# Tuning a minibinder against zebrafish SIGIRR

Target, SIGIRR from Danio rerio (possibly a single domain): MKMYDAYISYVNNENDRKFVNFILKPHLENKYSHKLLLNDTNILPGAEPSAELLMNISRCQRLIVVLSQSYLEQEWCTTNFRQGLWHLIELSRKPIFIIFQSQQKQISQDISQQLRQHQPSITMITWGAHSMTPSSGFWKELALVMPRKHHHHHH

Starting minibinder, 92 residues: EEEYEDEEVTEIEVGDSLEALVEKAEEILEEIRNSDDVLSSNSTRVYKFRTSSGKTYIFVVWVYVKNGKVRITAALPPEDLDEILFYKSVSR

Structure prediction before any mutation:
């Protein structure tokens, strides 16, 4: 049985870390009570993922990737792109990619094509300036693809 | 059935500098942290900062109340995501 609603894969730079820890994670945890597992920022370049990491990812119902330009440029993420990312996608039936609108032109043209060659049916959700508001389409789209919570006591 | 709440938007004129934006955001957060009424229930407050140069920034404060604990999360990103001005989540 899956123990977590989503694994969040993101690069450890200031902007991406702030987005995940101060915007994405709190909203999902506090409003929707999702259980989240975040990637280990201690993963070294060239290292194989541990069996524990792979097991934990396999326990997640969704994979969320913060697909920023920094995510693609970090040597660890780039070096492991074909092996690690494809493995994560194969373990997750419903991968979700978050694309930043300000970077969409540089990222989505090349990477979107590569992703669809390996998984034609992926969800991509674009983060833009008005996505900060809780009523925006970004959060509505994200909620539609995230797992439903466990039953209330009389469902 | 509805998962979204309507939010109130407060428009505020702010100076053109990054320092002015951060100072105003911190002023609002401090006011919220000191307001028992605001911290009594879940809420979202949206502030639209307009600079004298005409640029607009959205500052959002989420207040979450659960089991007697209050968590406040606030974010002030620029219009693109190249720089996020940020405030830590605080428990009260």
């Amino acid at each position: 049985m899956k123990m977590y609603d989503a694994y969040i894969s993101y690069v450890n730079n200031e902007n991406d870390r702030k987005f995940v820890n101060f915007i994405l994670k709190p909203h999902l945890e506090n409003k929707y009570s999702h259980k989240l597992l975040l990637n280990d920022t201690n993963i070294l370049p060239g290292a194989e993922p541990s069996a524990e990491l792979l097991m934990n990812i396999s326990r997640c119902q969704r994979l969320i990737v913060v697909l920023s330009q920094s995510y693609l440029e970090q040597e660890w993420c780039t070096t492991n792109f074909r092996q690690g990312l494809w493995h994560l996608i194969e373990l997750s039936r419903k991968p979700i990619f978050i694309i930043f609108q300000s970077q969409q032109k540089q990222i989505s043209q090349d990477i979107s094509q590569q992703l669809r060659q390996h998984q034609p049916s992926i969800t991509m959700i674009t983060w833009g300036a008005h996505s900060m508001t809780p009523s925006s389409g970004f959060w509505k789209e994200l909620a539609l693809v995230m797992p439903r919570k466990h039953h209330h006591h009389h469902h | 059935e509805e998962e979204y709440e309507d939010e109130e938007v407060t428009e505020i004129e702010v100076g053109d500098s990054l320092e002015a934006l951060v100072e105003k955001a911190e002023e609002i957060l401090e006011e919220i942290r000191n307001s028992d009424d605001v911290l009594s229930s879940n809420s979202t407050r949206v502030y639209k900062f307009r600079t004298s140069s005409g640029k607009t920034y959205i500052f959002v404060v989420w207040v979450y109340v659960k089991n007697g604990k209050v968590r406040i999360t606030a974010a002030l990103p620029p219009e693109d995501l190249d720089e996020i001005l940020f405030y830590k989540s605080v428990s009260r």

The site on the target combines a largely helical stretch from E14 to K31, the strand residues F100 and W127, and nearby loops including M132 to S136. All structures and outcomes here are computed, not measured, so real binding may differ. Each trial is compared with the template, meaning the best design so far.

## Trial 1: I58R, P77I, E79Q

Binder I58 sits in strand 3, and P77 and E79 in a loop. The starting design has no reliable placement on the target, so they have no assignable contacts. Together, the changes decrease predicted affinity. The variant isn't placed reliably either, leaving no structural explanation.

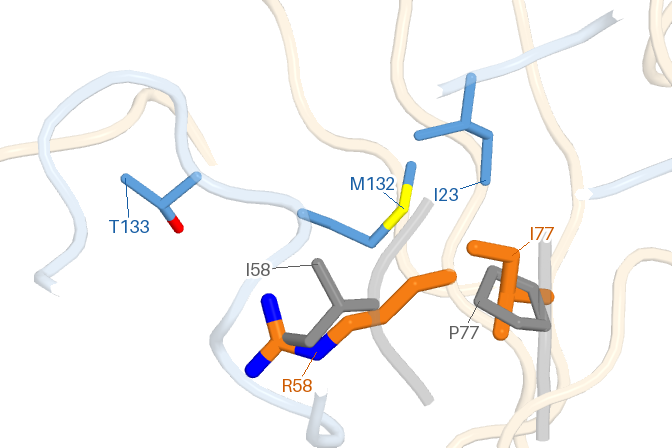
P77I and I58R near target I23, M132 and T133, with old side chains in gray, new ones in orange and target residues in blue. These views use one predicted model apiece and draw its polar contacts as dashes; the text follows the consensus of the predictions, so the two can differ.

## Trial 2: E3D, Y4T, K66R

These alter two N-terminal loop residues and one in strand 3, again without known contacts. The variant is predicted to associate about as readily as the template. Its placement remains uncertain, and the starting design stays.

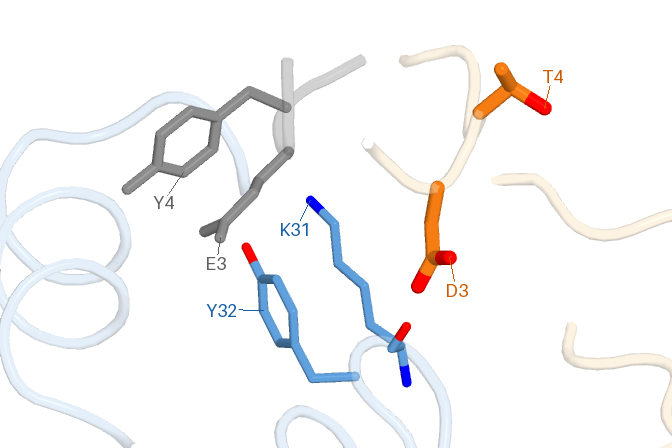
Y4T and E3D near target K31 and Y32, with the old binder laid onto the new pose.

## Trial 3: E7D, W62Y, D82E

Two loop acids change length, and a strand 3 tryptophan becomes tyrosine, all in a binder with no defined pose. The trio makes predicted binding far stronger and gives us a new template.

Y62 now rests against target P26, H27 and N30 and hydrogen-bonds to H27. E82 makes a backbone hydrogen bond with target N15, while D7 has no consistent partner. Tyrosine plausibly suits this partly polar patch by offering both a ring and a hydroxyl, but the three mutations share the credit.

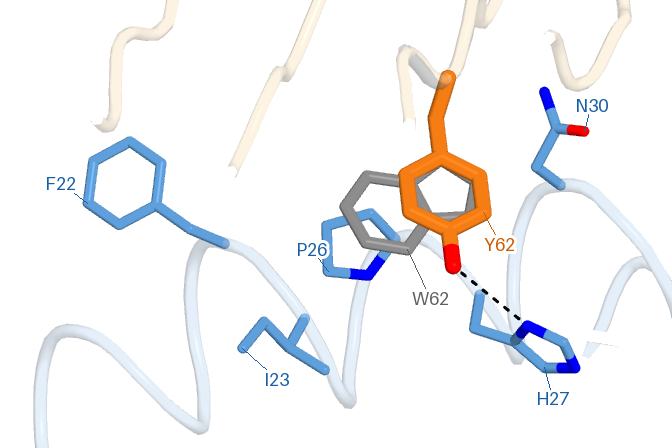
W62Y near target F22, I23, P26, H27 and N30, with the old binder laid onto the new pose.

## Trial 4: R71Y

Binder R71, in strand 4, lies close to another positive charge, target K25. The R71Y variant probably binds worse, going by the prediction. Tyrosine removes the like-charge pairing but finds no lasting contact. The arginine may contribute something that outweighs the repulsion, so it stays.

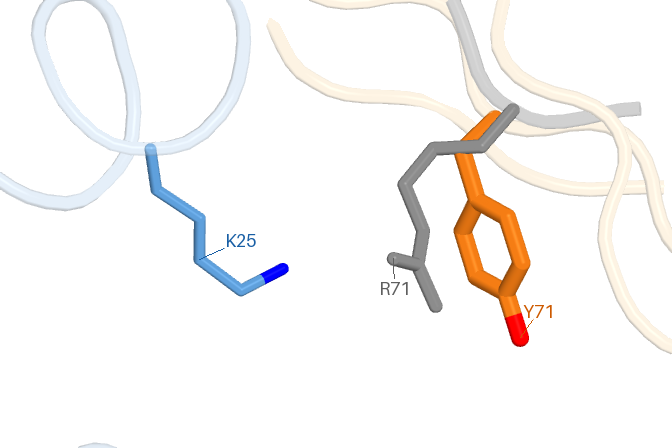
R71Y beside target K25.

## Trial 5: V63I

V63, in binder strand 3, makes a backbone hydrogen bond with target N30. If it becomes isoleucine, the complex is expected to form more readily, and this is the new template.

The hydrogen bond persists, and binder R71 no longer sits close to target K25. Both side chains are β-branched and suit strands. The extra carbon might settle the sheet better, though no new contact explains the gain.

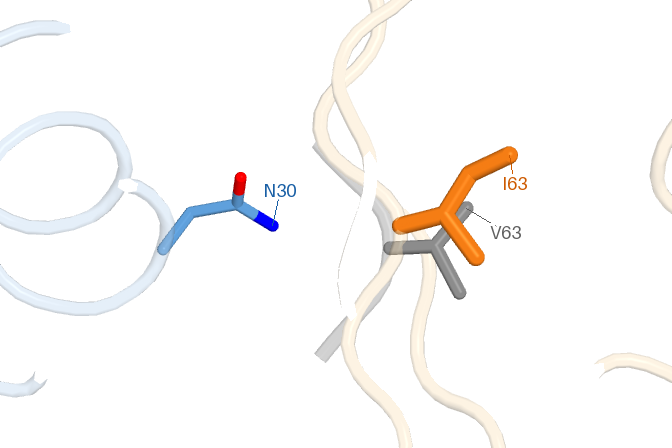
V63I beside target N30.

## Trial 6: T44L

T44, in binder strand 2, hydrogen-bonds to target N30. Changing it to leucine lowers predicted affinity. Leucine leans on target P134 instead and has no hydroxyl to offer N30. That hydrophobic contact seems a poor trade for the polar one, so T44 stays.

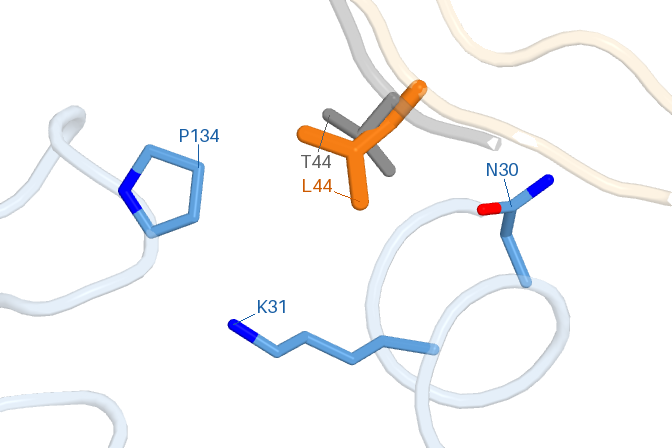
T44L among target N30, K31 and P134.

## Trial 7: E79A, I84L, Y87S

Binder loop residue E79 grazes target G128 and A129, and I84 rests on target K18. Y87, in strand 5, lies against K18 and F22 and hydrogen-bonds to K18. The variant is modelled as associating about as readily as the template, which is kept.

A79 still brushes A129, and L84 reaches target F22 and I23 as well as K18. S87 keeps only F22, and binder A75 loses target I23. Leucine's wider reach may offset the losses.

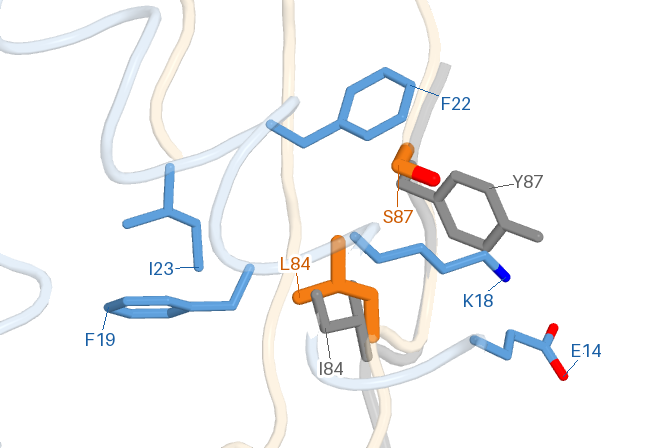
I84L and Y87S near target E14, K18, F19, F22 and I23.

## Trial 8: Y4F, Y62W, L81S

Binder Y4 lies against target K31, Y62 covers target P26, H27 and N30, and loop residue L81 nestles against target F19, F100 and W127. These mutations make predicted binding far weaker and are dropped.

The binder no longer has a dependable pose. Serine is a poor stand-in for leucine against three aromatic rings, and both tyrosine hydroxyls are gone too. Any of these changes could be responsible.

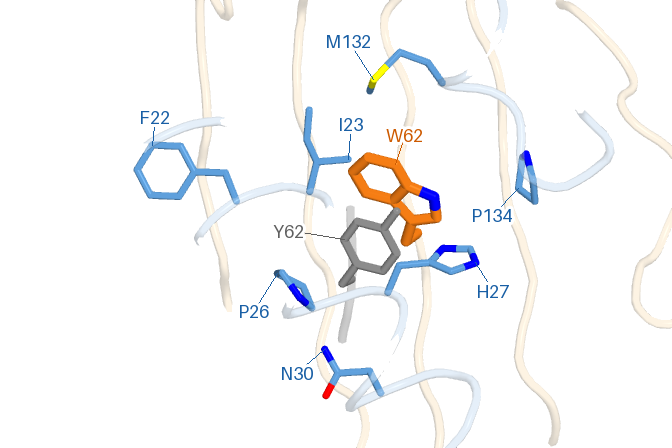
Y62W near target F22, I23, P26, H27, N30, M132 and P134.

## Trial 9: T73Y

T73, in binder strand 4, sits against target F22 and P26. The T73Y variant is predicted to bind far worse and is discarded.

Tyrosine keeps only P26, and the whole pose shifts. Binder S43 and T44 lose their hydrogen bonds with target N30, T44 moves onto target P134, and D7 loses its salt bridge with target K31. The ring is probably too bulky for this spot.

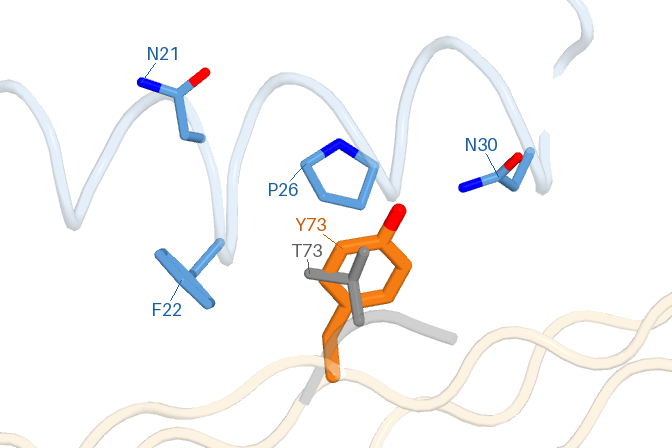
T73Y among target N21, F22, P26 and N30.

## Trial 10: E2L, V22E, S52E

Binder E2 and S52 are in loops and V22 is in helix 1, none with a steady hold on the target. With all three replaced, the complex is expected to form more readily, so the variant becomes the template.

L2 just brushes target L144, and neither glutamate finds a regular partner. Binder D7 loses its salt bridge with target K31, and R71 is back near target K25. These contacts don't account for the improvement.

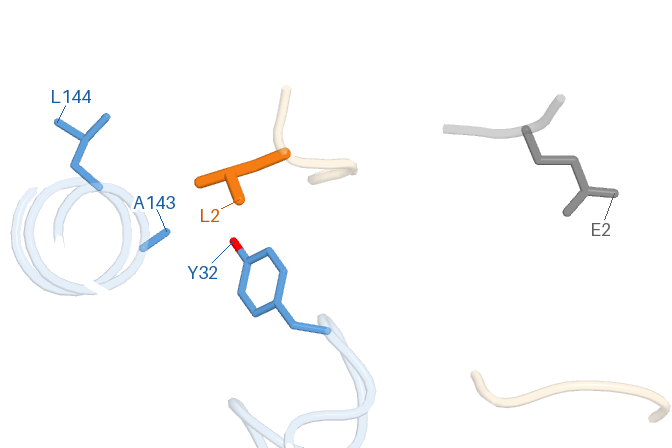
E2L near target Y32, A143 and L144, with the old binder laid onto the new pose.

## Trial 11: T44P, I84L, Y87S

Binder T44 hydrogen-bonds to target N30 and rests on K31. I84 contacts target K18, and Y87 contacts K18 and F22. The combined change reduces predicted affinity and isn't kept.

P44 moves onto target P134, L84 touches only K18, and S87 only F22. Binder S43 loses its backbone bond with N30, and P77 loses target I23. Proline, lacking both a hydroxyl and a backbone NH, is the natural suspect, since the other two mutations were tolerated in trial 7. However, the template differs, and leucine's extra contacts are missing here.

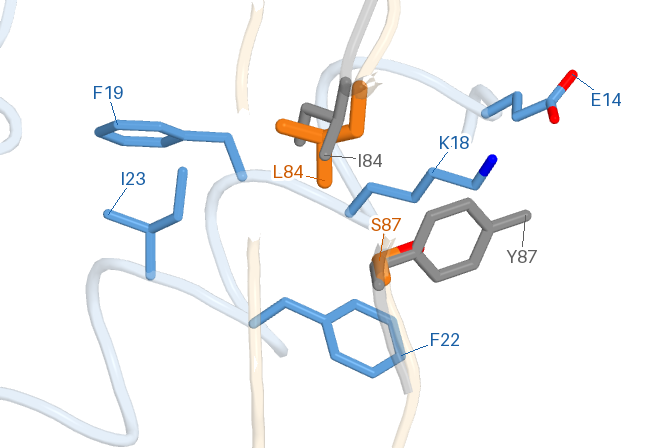
I84L and Y87S alongside target E14, K18, F19, F22 and I23.

## Trial 12: E5D

E5, in the binder's N-terminal loop, has no consistent target contact. The E5D variant is predicted to associate less readily than the template, which stands. D5 grazes target K31, while binder Y4 comes off target S135 and R71 moves away from target K25. The shorter acid may rearrange the loop at Y4's expense.

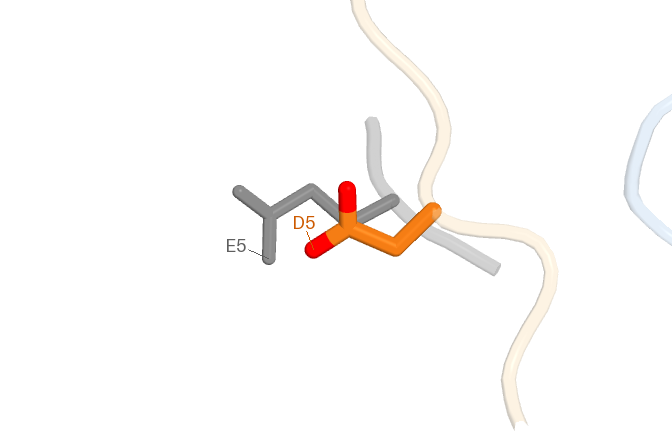
E5D, with no target residue close enough to draw.

## Trial 13: E5D, S40R, T44P

Binder loop residues E5 and S40 lack regular partners, while T44 contacts target N30 and K31. This set makes predicted binding weaker and is left behind.

D5 skims target K31 and S135, R40 finds no steady partner, and P44 only brushes N30 and P134. Binder D7 gains target T133, and N42 replaces S43 in backbone bonding with N30. Binder Y4 and A75 lose target S135 and F22, respectively. A disturbed strand 2 may contribute, but E5D was already unfavorable alone.

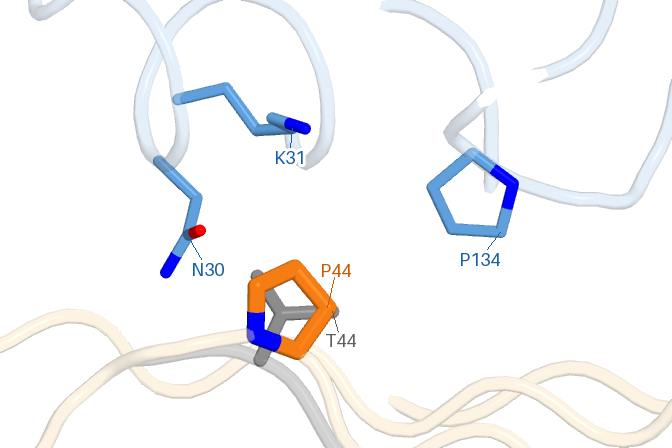
T44P near target N30, K31 and P134.

## Trial 14: D6E

Binder D6 is an N-terminal loop residue with no persistent target contact. The D6E variant probably binds worse, as modelled, so D6 stays. The longer acid has no steady partner either, and the contacts leave the drop unexplained.

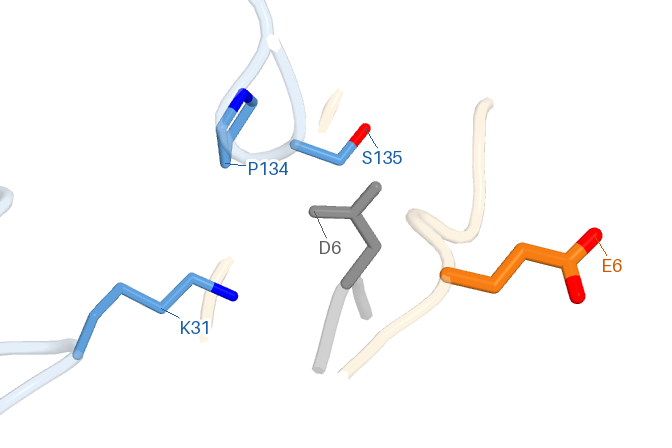
D6E near target K31, P134 and S135.

## Trial 15: Y64V

Y64, in binder strand 3, lies over target P26, E29 and N30 and hydrogen-bonds to the P26 backbone. With valine there, the complex is expected to form about as readily, and the template is unchanged.

V64 retains only N30. Binder Y4 and T44 lose their packing on target S135 and K31, and R71 moves away from target K25. Valine's preference for strands might compensate, or the ring may add less than its contacts suggest.

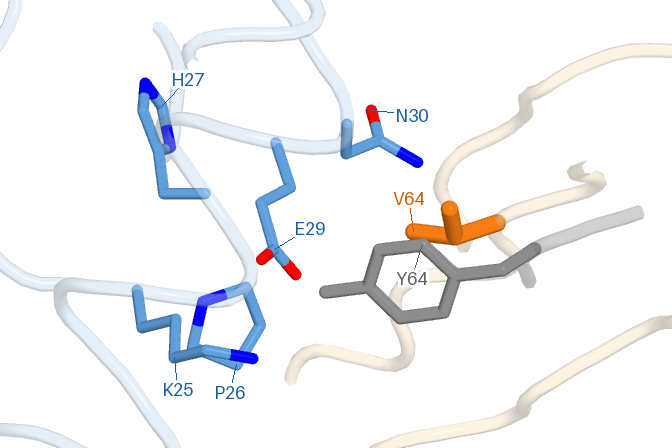
Y64V near target K25, P26, H27, E29 and N30.

## Trial 16: Y62M, E83L, K88I

Binder Y62 packs against target P26, H27 and N30 and hydrogen-bonds to H27. Loop residue E83 lightly touches target N15, and K88 in strand 5 grazes target F22. These changes sharply decrease predicted affinity and are dropped.

No reliable pose remains. Losing tyrosine's ring and hydroxyl is the likeliest cause, given how little the other two positions touched, though it isn't tested alone.

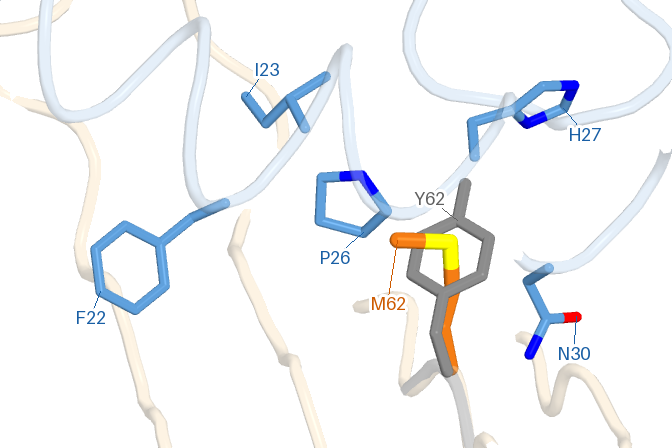
Y62M near target F22, I23, P26, H27 and N30, with the variant laid onto the earlier design's pose.

## What this target wants

The best design is the one from trial 10, carrying E2L, E7D, V22E, S52E, W62Y, V63I and D82E. It has a confidently modelled interface and is predicted to bind far better than the start.

Final sequence: ELEYEDDEVTEIEVGDSLEALEEKAEEILEEIRNSDDVLSSNSTRVYKFRTESGKTYIFVVYIYVKNGKVRITAALPPEDLEEILFYKSVSR

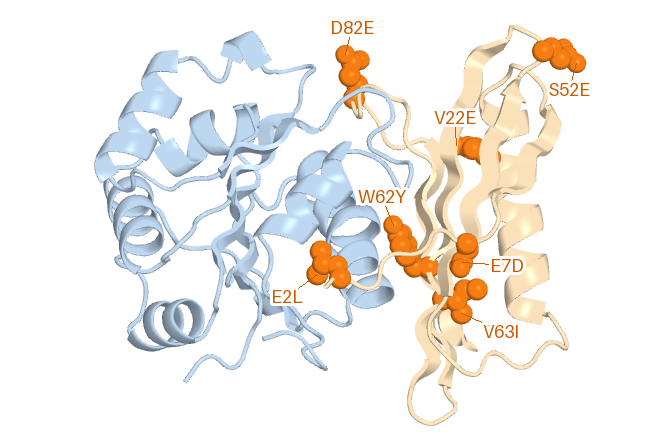
The whole final complex, with the target in pale blue, the binder in pale orange and side chains that differ from the start as orange spheres.

The predictions favor a binder sheet that meets target P26, H27 and N30 with packing and hydrogen bonds together. Keep tyrosine at binder 62, since every variant without it lacks a reliable pose, although it was never changed alone. They also favor small, polar T44, isoleucine over valine at 63, and a compact residue at 73 against target F22 and P26. Binder R71, which ends up salt-bridged to target E29, is preferred to tyrosine despite nearby K25.

Hydrophobic side chains supply much of the remaining modelled interface. Binder L81 meets target F19, F100 and W127, while A75 and P77 cover target F22 and I23. Binder V46, I58 and V60 cover target M132 and P134. None of these was tested singly. Positions 64, 84 and 87 appear more forgiving.

The predictions argue against bulk at 73, leucine or proline at 44, and swapping the acids at 5 and 6, even though those two make no steady contact with the target.